Scientist: The target is an SDR family NAD(P)-dependent oxidoreductase from Limosilactobacillus mucosae.

Target sequence: MAKDLENKTAIVTAASRGIGLAIAEKFVAEGAIVYMAVRDSEKNRQLTEQLHDQNENYRCVFYDAFDFTTYAPMIQQVVDEVGHLDILVNNCWHNGR

Starting binder sequence: MELYALAIRVKGNKVVFPLPTGGDEVLFGSYDVKTKELEQKEASFDEIKIYKADSDEEALKKIAEKAKELFPDLKDLEIEVIVN

Predicted complex (target, then binder):
Amino acid sequence: MAKDLENKTAIVTAASRGIGLAIAEKFVAEGAIVYMAVRDSEKNRQLTEQLHDQNENYRCVFYDAFDFTTYAPMIQQVVDEVGHLDILVNNCWHNGR
Amino acid sequence: MELYALAIRVKGNKVVFPLPTGGDEVLFGSYDVKTKELEQKEASFDEIKIYKADSDEEALKKIAEKAKELFPDLKDLEIEVIVN
Repeated sequence: MAKDLENKTAIVTAASRGIGLAIAEKFVAEGAIVYMAVRDSEKNRQLTEQLHDQNENYRCVFYDAFDFTTYAPMIQQVVDEVGHLDILVNNCWHNGR
Repeated sequence: MELYALAIRVKGNKVVFPLPTGGDEVLFGSYDVKTKELEQKEASFDEIKIYKADSDEEALKKIAEKAKELFPDLKDLEIEVIVN
């Protein structure tokens, strides 16, 4: 059976835990290449490497959620590596409730 | 509690992304991956109260509609609110 996101490439922001990680996992299960956008840290590098070892469609790209100047380079890196970007998931705004 | 995110399909070469600025304002970027040009527009969402709303889904829908308004050449932009 064809997967719903076969041949799609996505970026998922804030993807190291919570809803961002859940979305990344669901998109990979649906056949997408998913760039998990995370802050550059040893913990996040290890997490994304472990996921990539499980399924090569898990990828990693670095950004700072509070610095918009990091978004364009992040997007361009993905396009340079895969040739296209189809979906950007903004994992936004759950104000500390 | 339901958690929500906004999925935005890329239209042609342009990637649209909202960036919350910590208040009632959202910065909208539109980055063209071919020309490498970034457009930025800011919108105030006093009525949405994005950071104080009890329903993130309604706030995300208003952000999605504003994105289409701010970038009219992308008015057919496919935007989906995701619920976890």

All structures and binding outcomes here are computed by a model, and none is measured.

The first candidate makes two swaps in the binder, A7I and D56K. A7, on the first strand, only grazes target I87, L88 and V89, while D56, on the helix, rests against target H94. What happens?

Colleague: Predicted affinity is much higher, and this becomes the parent sequence. I7 settles against target F27 and V89, K56 has no lasting contact, and binder K36 now meets target Q76. Isoleucine plausibly fills hydrophobic space that alanine leaves empty, though the swaps' effects can't be separated.

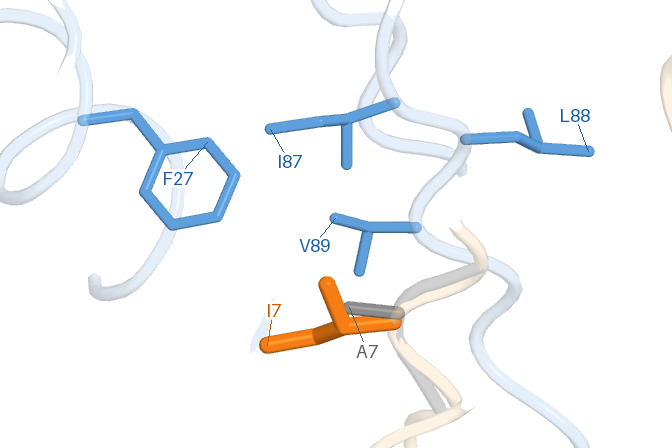
A7I beside target F27 and V89, with the old side chain gray, the new one orange and target residues blue. The close-ups each come from a single predicted structure, whose polar contacts are dashed; a bond that most other predictions lack is treated as absent in the text.

Scientist: What about I8W? The backbone of binder I8 hydrogen-bonds to that of target L88.

Colleague: It is predicted to be severely damaging. The backbone bond survives, but binder A5 loses contact with target N91. Tryptophan may be too bulky here, although the contacts hardly explain so large a loss.

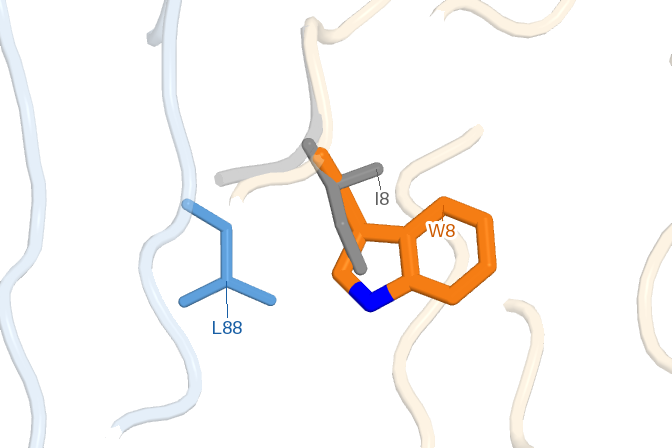
I8W with target L88.

Scientist: On the same strand, binder L6 pairs its backbone with target N90. How does L6A fare?

Colleague: The modelled interface deteriorates sharply, and the binder has no reliable placement. Alanine can make the same backbone bond, so the leucine side chain probably matters, perhaps by supporting the strand.

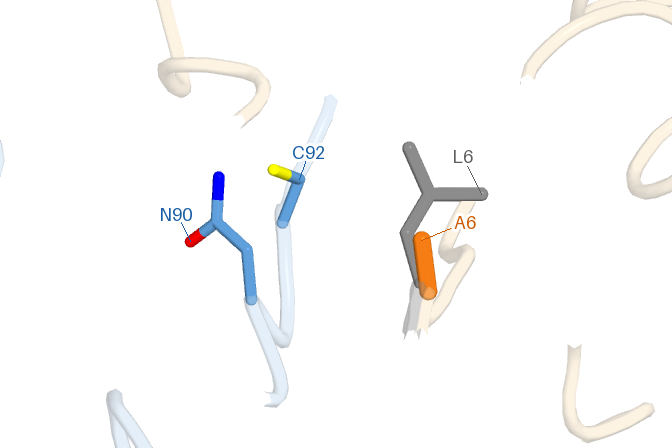
L6A with target N90 and C92.

Scientist: Next come I8F and V33R. Binder I8 has its backbone bond to target L88, and V33, in a loop, touches target V79.

Colleague: That is a far poorer predicted binder, with no dependable docking. Another aromatic at position 8 echoes the tryptophan result, but a long, charged arginine could also suit the valine contact badly.

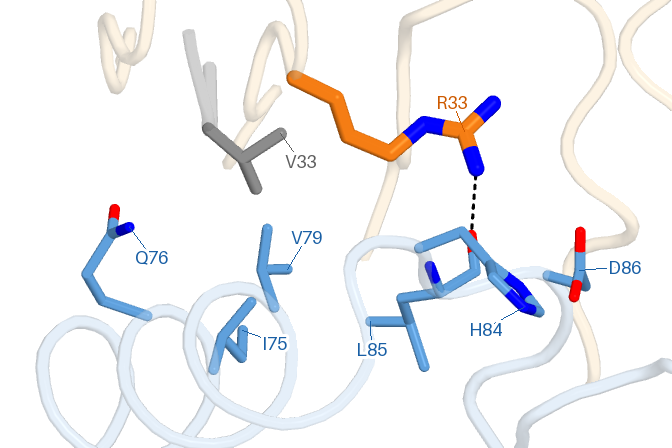
V33R with target I75, Q76 and V79.

Scientist: And P20L with Y31E? Binder P20 lies against target C92 and W93. Y31 covers A72, I75 and Q76 on a target helix and hydrogen-bonds to Q76.

Colleague: The pair is predicted to diminish binding greatly, leaving the complex uncertain. Trading a broad ring for a carboxylate on a largely nonpolar surface looks costly, though P20L may contribute.

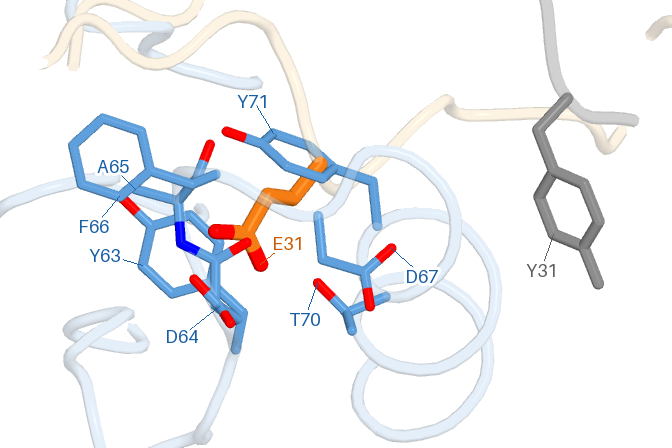
Y31E, laid onto the earlier design's pose, near target D64, D67 and Y71.

Scientist: Suppose the second strand takes L19K and P20I. Binder L19 touches target F68 and Y71, and P20 touches target C92 and W93.

Colleague: The modelled interface improves, and both swaps enter the parent sequence. K19 still touches F68 and hydrogen-bonds to the backbone of target A65, while I20 keeps proline's partners. Lysine can lay its carbon chain along a ring and still offer a polar tip, and isoleucine favors strands, so either may help.

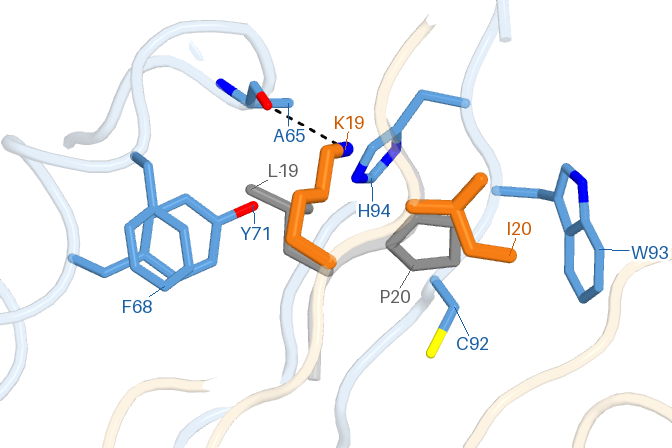
L19K and P20I with target A65, F68, Y71, C92 and W93.

Scientist: What do K19P and V33T do? Binder K19 has those contacts with target A65 and F68, and V33 sits against target V79.

Colleague: Predicted affinity is much lower. T33 retains V79, but P19 gives up both partners and only brushes target N90 and C92, while binder I20 loses C92. Proline is the likelier cause, since it lacks lysine's reach and constrains the backbone.

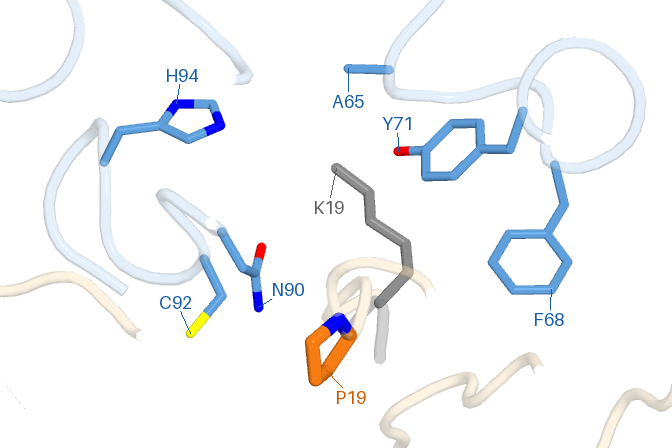
K19P with target A65, F68, N90 and C92.

Scientist: Another candidate combines K19V and Y31D. Binder K19 reaches target A65 and F68, and Y31 spans target A72, I75 and Q76.

Colleague: It is predicted to be very damaging, and no convincing complex emerges. Valine cannot make lysine's side-chain hydrogen bond, and aspartate cannot cover the helix as tyrosine does. Either loss might be enough.

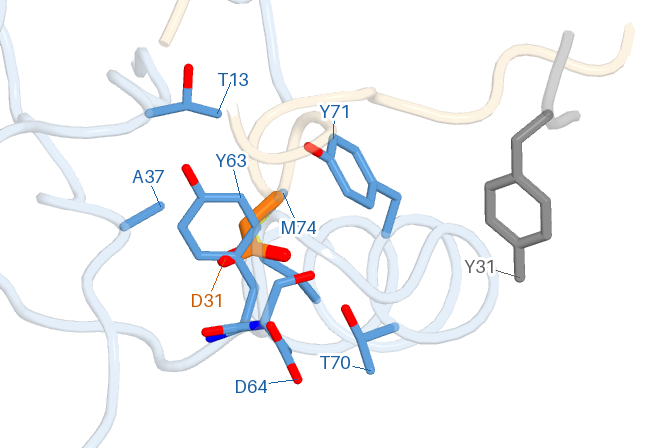
Y31D, laid onto the earlier design's pose, near target Y63, D64 and Y71.

Scientist: Binder Q40, on the fourth strand, also leans on target F68. What does Q40E change?

Colleague: Very little: it is predicted to be tolerated, and the parent sequence stays. E40 still touches F68, suggesting that the contact depends on the shape these two side chains share.

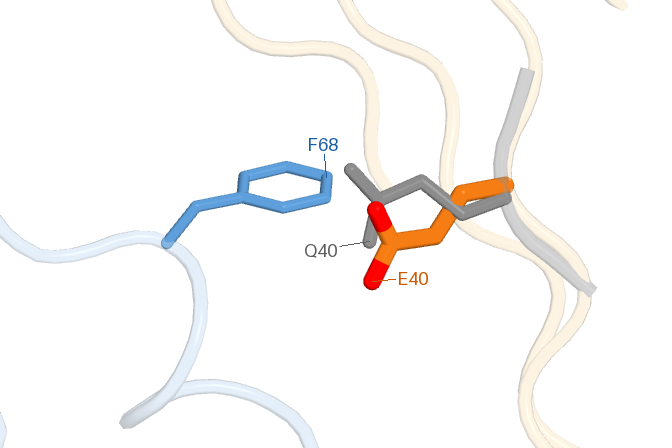
Q40E with target F68.

Scientist: How about A5N with K56D? Binder A5 skims target V89, N90 and N91, and K56 only just reaches target W93.

Colleague: This is a much poorer predicted binder, whose position on the target is unresolved. Asparagine is less comfortable in strands and might disturb the pairing, while K56D reverses a charge. Such faint original contacts don't tell us which matters.

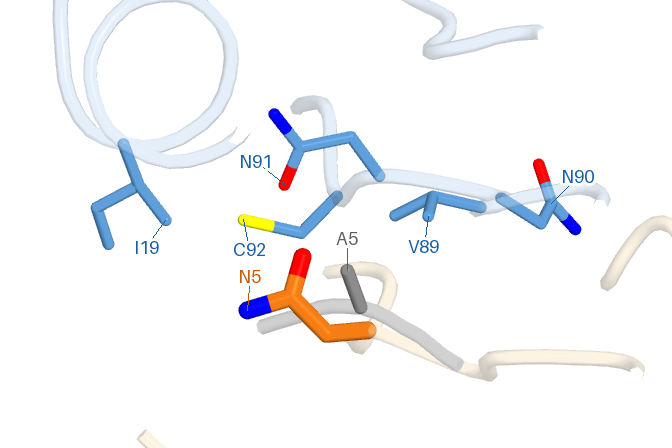
A5N with target V89, N90 and N91.

Scientist: Near the start of the first strand, binder L3 touches target I19. What follows from L3E?

Colleague: It is predicted to boost binding and joins the parent sequence. E3 forms a salt bridge with target R17, touches G18 and I19, and hydrogen-bonds to the I19 backbone. Binder N84 also meets I19. Glutamate apparently preserves the packing while satisfying polar groups that leucine cannot.

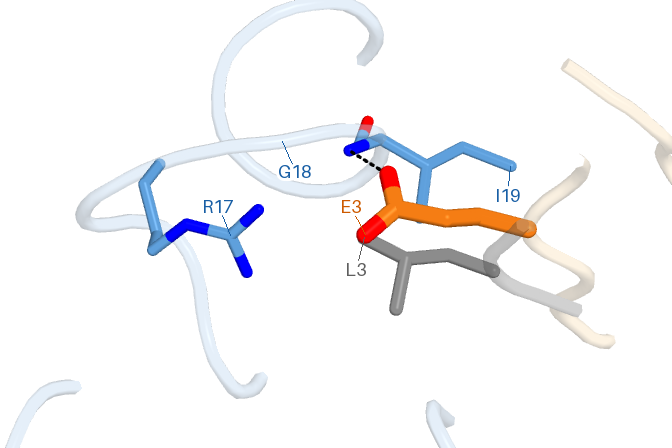
L3E with target R17, G18 and I19.

Scientist: Take V10N with L27F. Binder V10 contacts target L85 and D86, pairing backbones with D86, and binder L27 touches target F68.

Colleague: The modelled interface deteriorates badly, with no trustworthy arrangement of the chains. Asparagine may weaken the nonpolar contact at the strand's end, or phenylalanine may crowd F68.

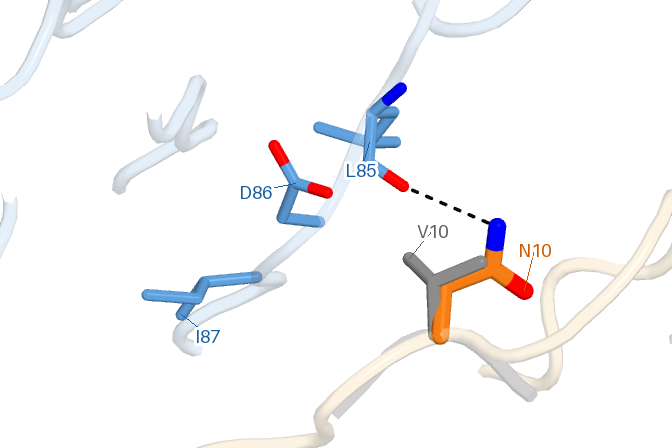
V10N with target L85, D86 and I87.

Scientist: And E3H with I8V? Binder E3 engages target R17, G18 and I19, and I8 pairs with target L88.

Colleague: Predicted affinity is far lower. H3 keeps only the packing against I19, losing the salt bridge and hydrogen bond. V8 retains the backbone pairing, but binder R9 loses target I87. The missing carboxylate is a plausible cause, although shortening position 8 could hurt too.

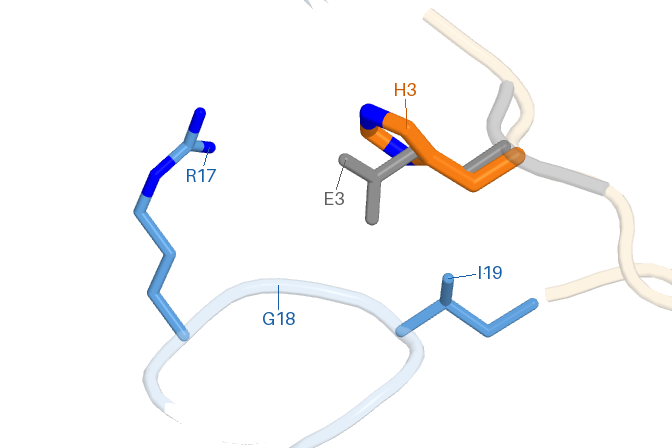
E3H with target R17, G18 and I19.

Scientist: Next are G22D and V33T, both in binder loops. G22 has no persistent target contact, and V33 touches target V79.

Colleague: Together they are predicted to be advantageous, and both are carried forward. T33 keeps V79. D22 itself only grazes target R97, but binder D24 gains a salt bridge to that arginine, the T21 backbone hydrogen-bonds to it, and I20 pairs backbones with target C92. Aspartate may settle the loop in a useful shape, though neither swap is tested alone.

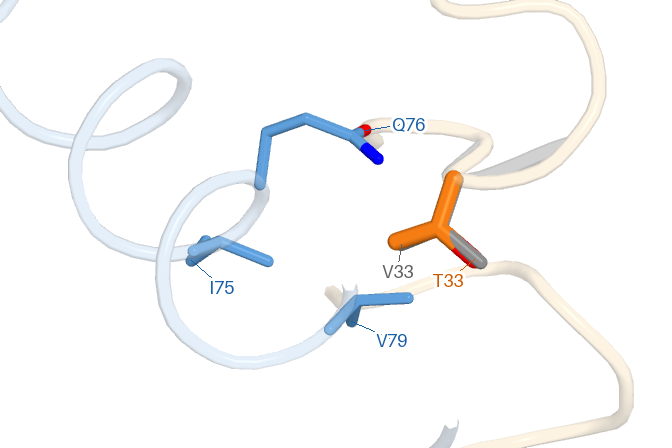
V33T with target I75, Q76 and V79.

Scientist: What of G23E with L27I? Binder G23 makes no steady contact, and L27 lies against target F68.

Colleague: They are predicted to diminish binding substantially. E23 finds no partner and I27 keeps F68. Binder V10 gains target I87, but E3 loses target G18 and F45 loses target R97. With the direct contacts unchanged, the effect may be indirect.

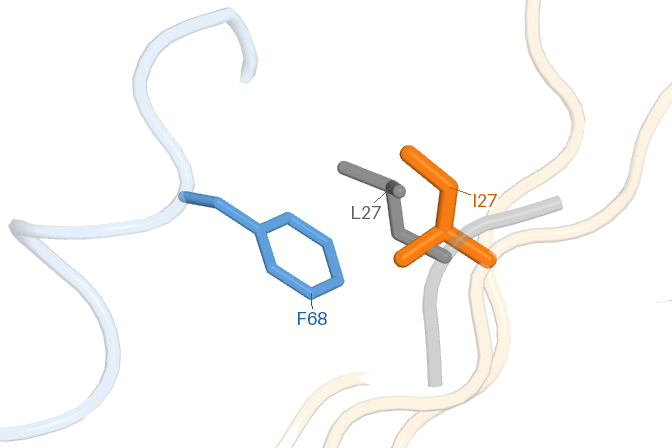
L27I with target F68.

Scientist: And G23E alone, at that same loop position without a target partner?

Colleague: It is a poorer predicted binder than the parent sequence, though less drastically so. E23 again has no stable contact. Binder I20 loses its backbone bond to target C92, and both F45 and K56 lose target R97. Glycine probably permits a turn that glutamate strains.

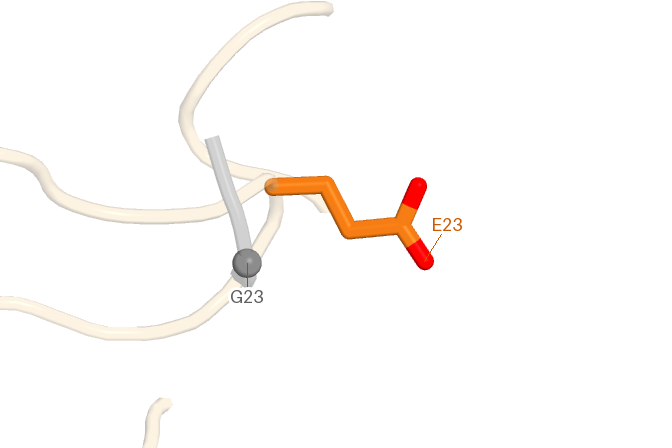
G23E, with the old binder laid onto the new pose and no target residue close enough to draw.

Scientist: What if L27I comes with V83S? Binder L27 touches target F68, and V83, on the last strand, is just within reach of target I19.

Colleague: Predicted affinity is about the same, so the parent sequence stands. Both positions keep their contacts. Binder V10 gains target I87, while the D24 salt bridge and F45 contact with target R97 disappear. Isoleucine seems an adequate partner for F68, at least in this combination.

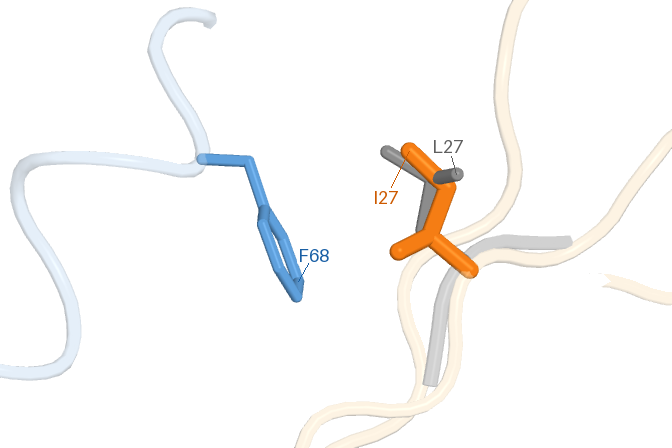
L27I with target F68.

Scientist: Consider V16P and K52E. Binder V16, on the second strand, brushes target L88, and K52, in a loop, has no regular partner.

Colleague: They are predicted to be tolerated, with no gain that would replace the parent sequence. P16 still brushes L88 and E52 remains unengaged. Binder I8 gains packing against L88, while F17 loses it and R9 loses target I87. Both swapped positions appear peripheral.

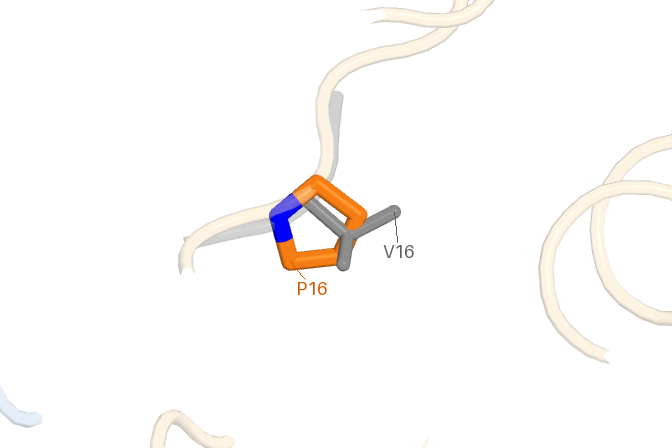
V16P, with no target residue close enough to draw.

Scientist: How do A5N and Q40K fare? Binder A5 lightly touches target I19, V89 and N90, and Q40 rests on target F68.

Colleague: The modelled interface deteriorates, and neither is kept. N5 contacts target V89 and N91 and hydrogen-bonds to the N91 backbone, while K40 retains F68. Binder Y4 gains target W93 and D22 bonds to target H94, but E3 loses target G18 and K56 loses its bond to target R97. The new contacts may come at the expense of better ones, and neither swap can be singled out.

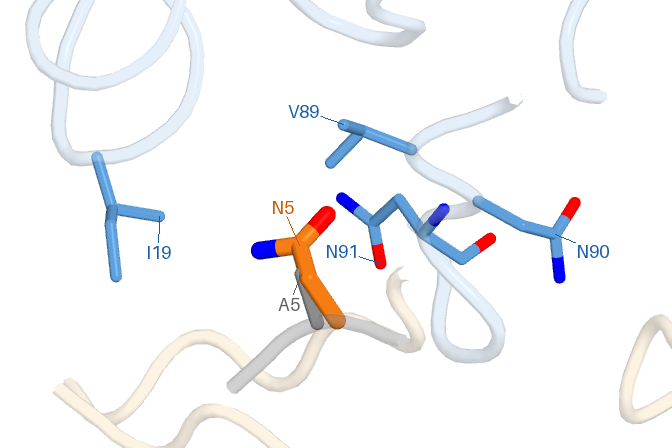
A5N with target I19, V89, N90 and N91.

Scientist: Which design is best overall?

Colleague: The one carrying L3E, A7I, L19K, P20I, G22D, V33T and D56K. It is a far better predicted binder than the start, and its interface is modelled with confidence.

Final sequence: MEEYALIIRVKGNKVVFPKITDGDEVLFGSYDTKTKELEQKEASFDEIKIYKADSKEEALKKIAEKAKELFPDLKDLEIEVIVN

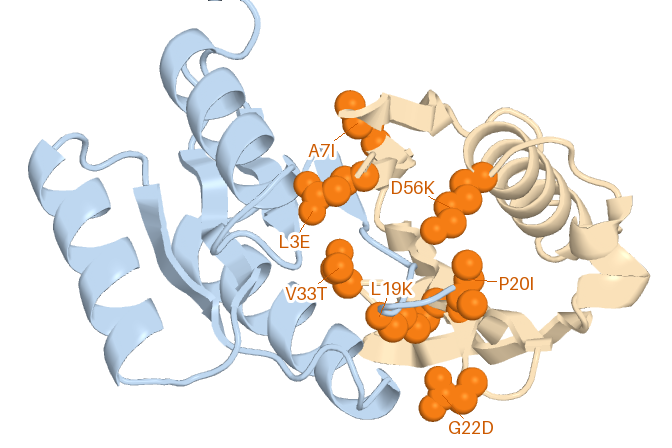
The final complex, with the target pale blue, the binder pale orange and side chains that differ from the start as orange spheres.

Scientist: So what does this target want from a binder?

Colleague: The predictions favor a strand paired along target D86, L88 and N90 through binder V10, I8 and L6, with I20 adding a backbone bond to target C92. They favor aliphatic side chains there: leucine at 6, isoleucine at 8 and, on paired evidence, isoleucine at 7 and valine at 10.

Hydrophobic cover comes from binder V15, F17, L27 and Y31 over target F68, Y71, I75 and L88, and from I20 and L60 against target W93. Around it, the predictions favor glutamate at binder position 3 for target R17, lysine at 19 for the target A65 backbone, and an acidic loop with D22 and D24 near target R97 that keeps G23. Binder positions 16, 40, 52 and 83 accept some change.

They disfavor tryptophan at binder position 8, alanine at 6 and glutamate at 23. Acids at 31, proline or valine at 19 and asparagine at 5 also look worth avoiding, although each appears only alongside another swap.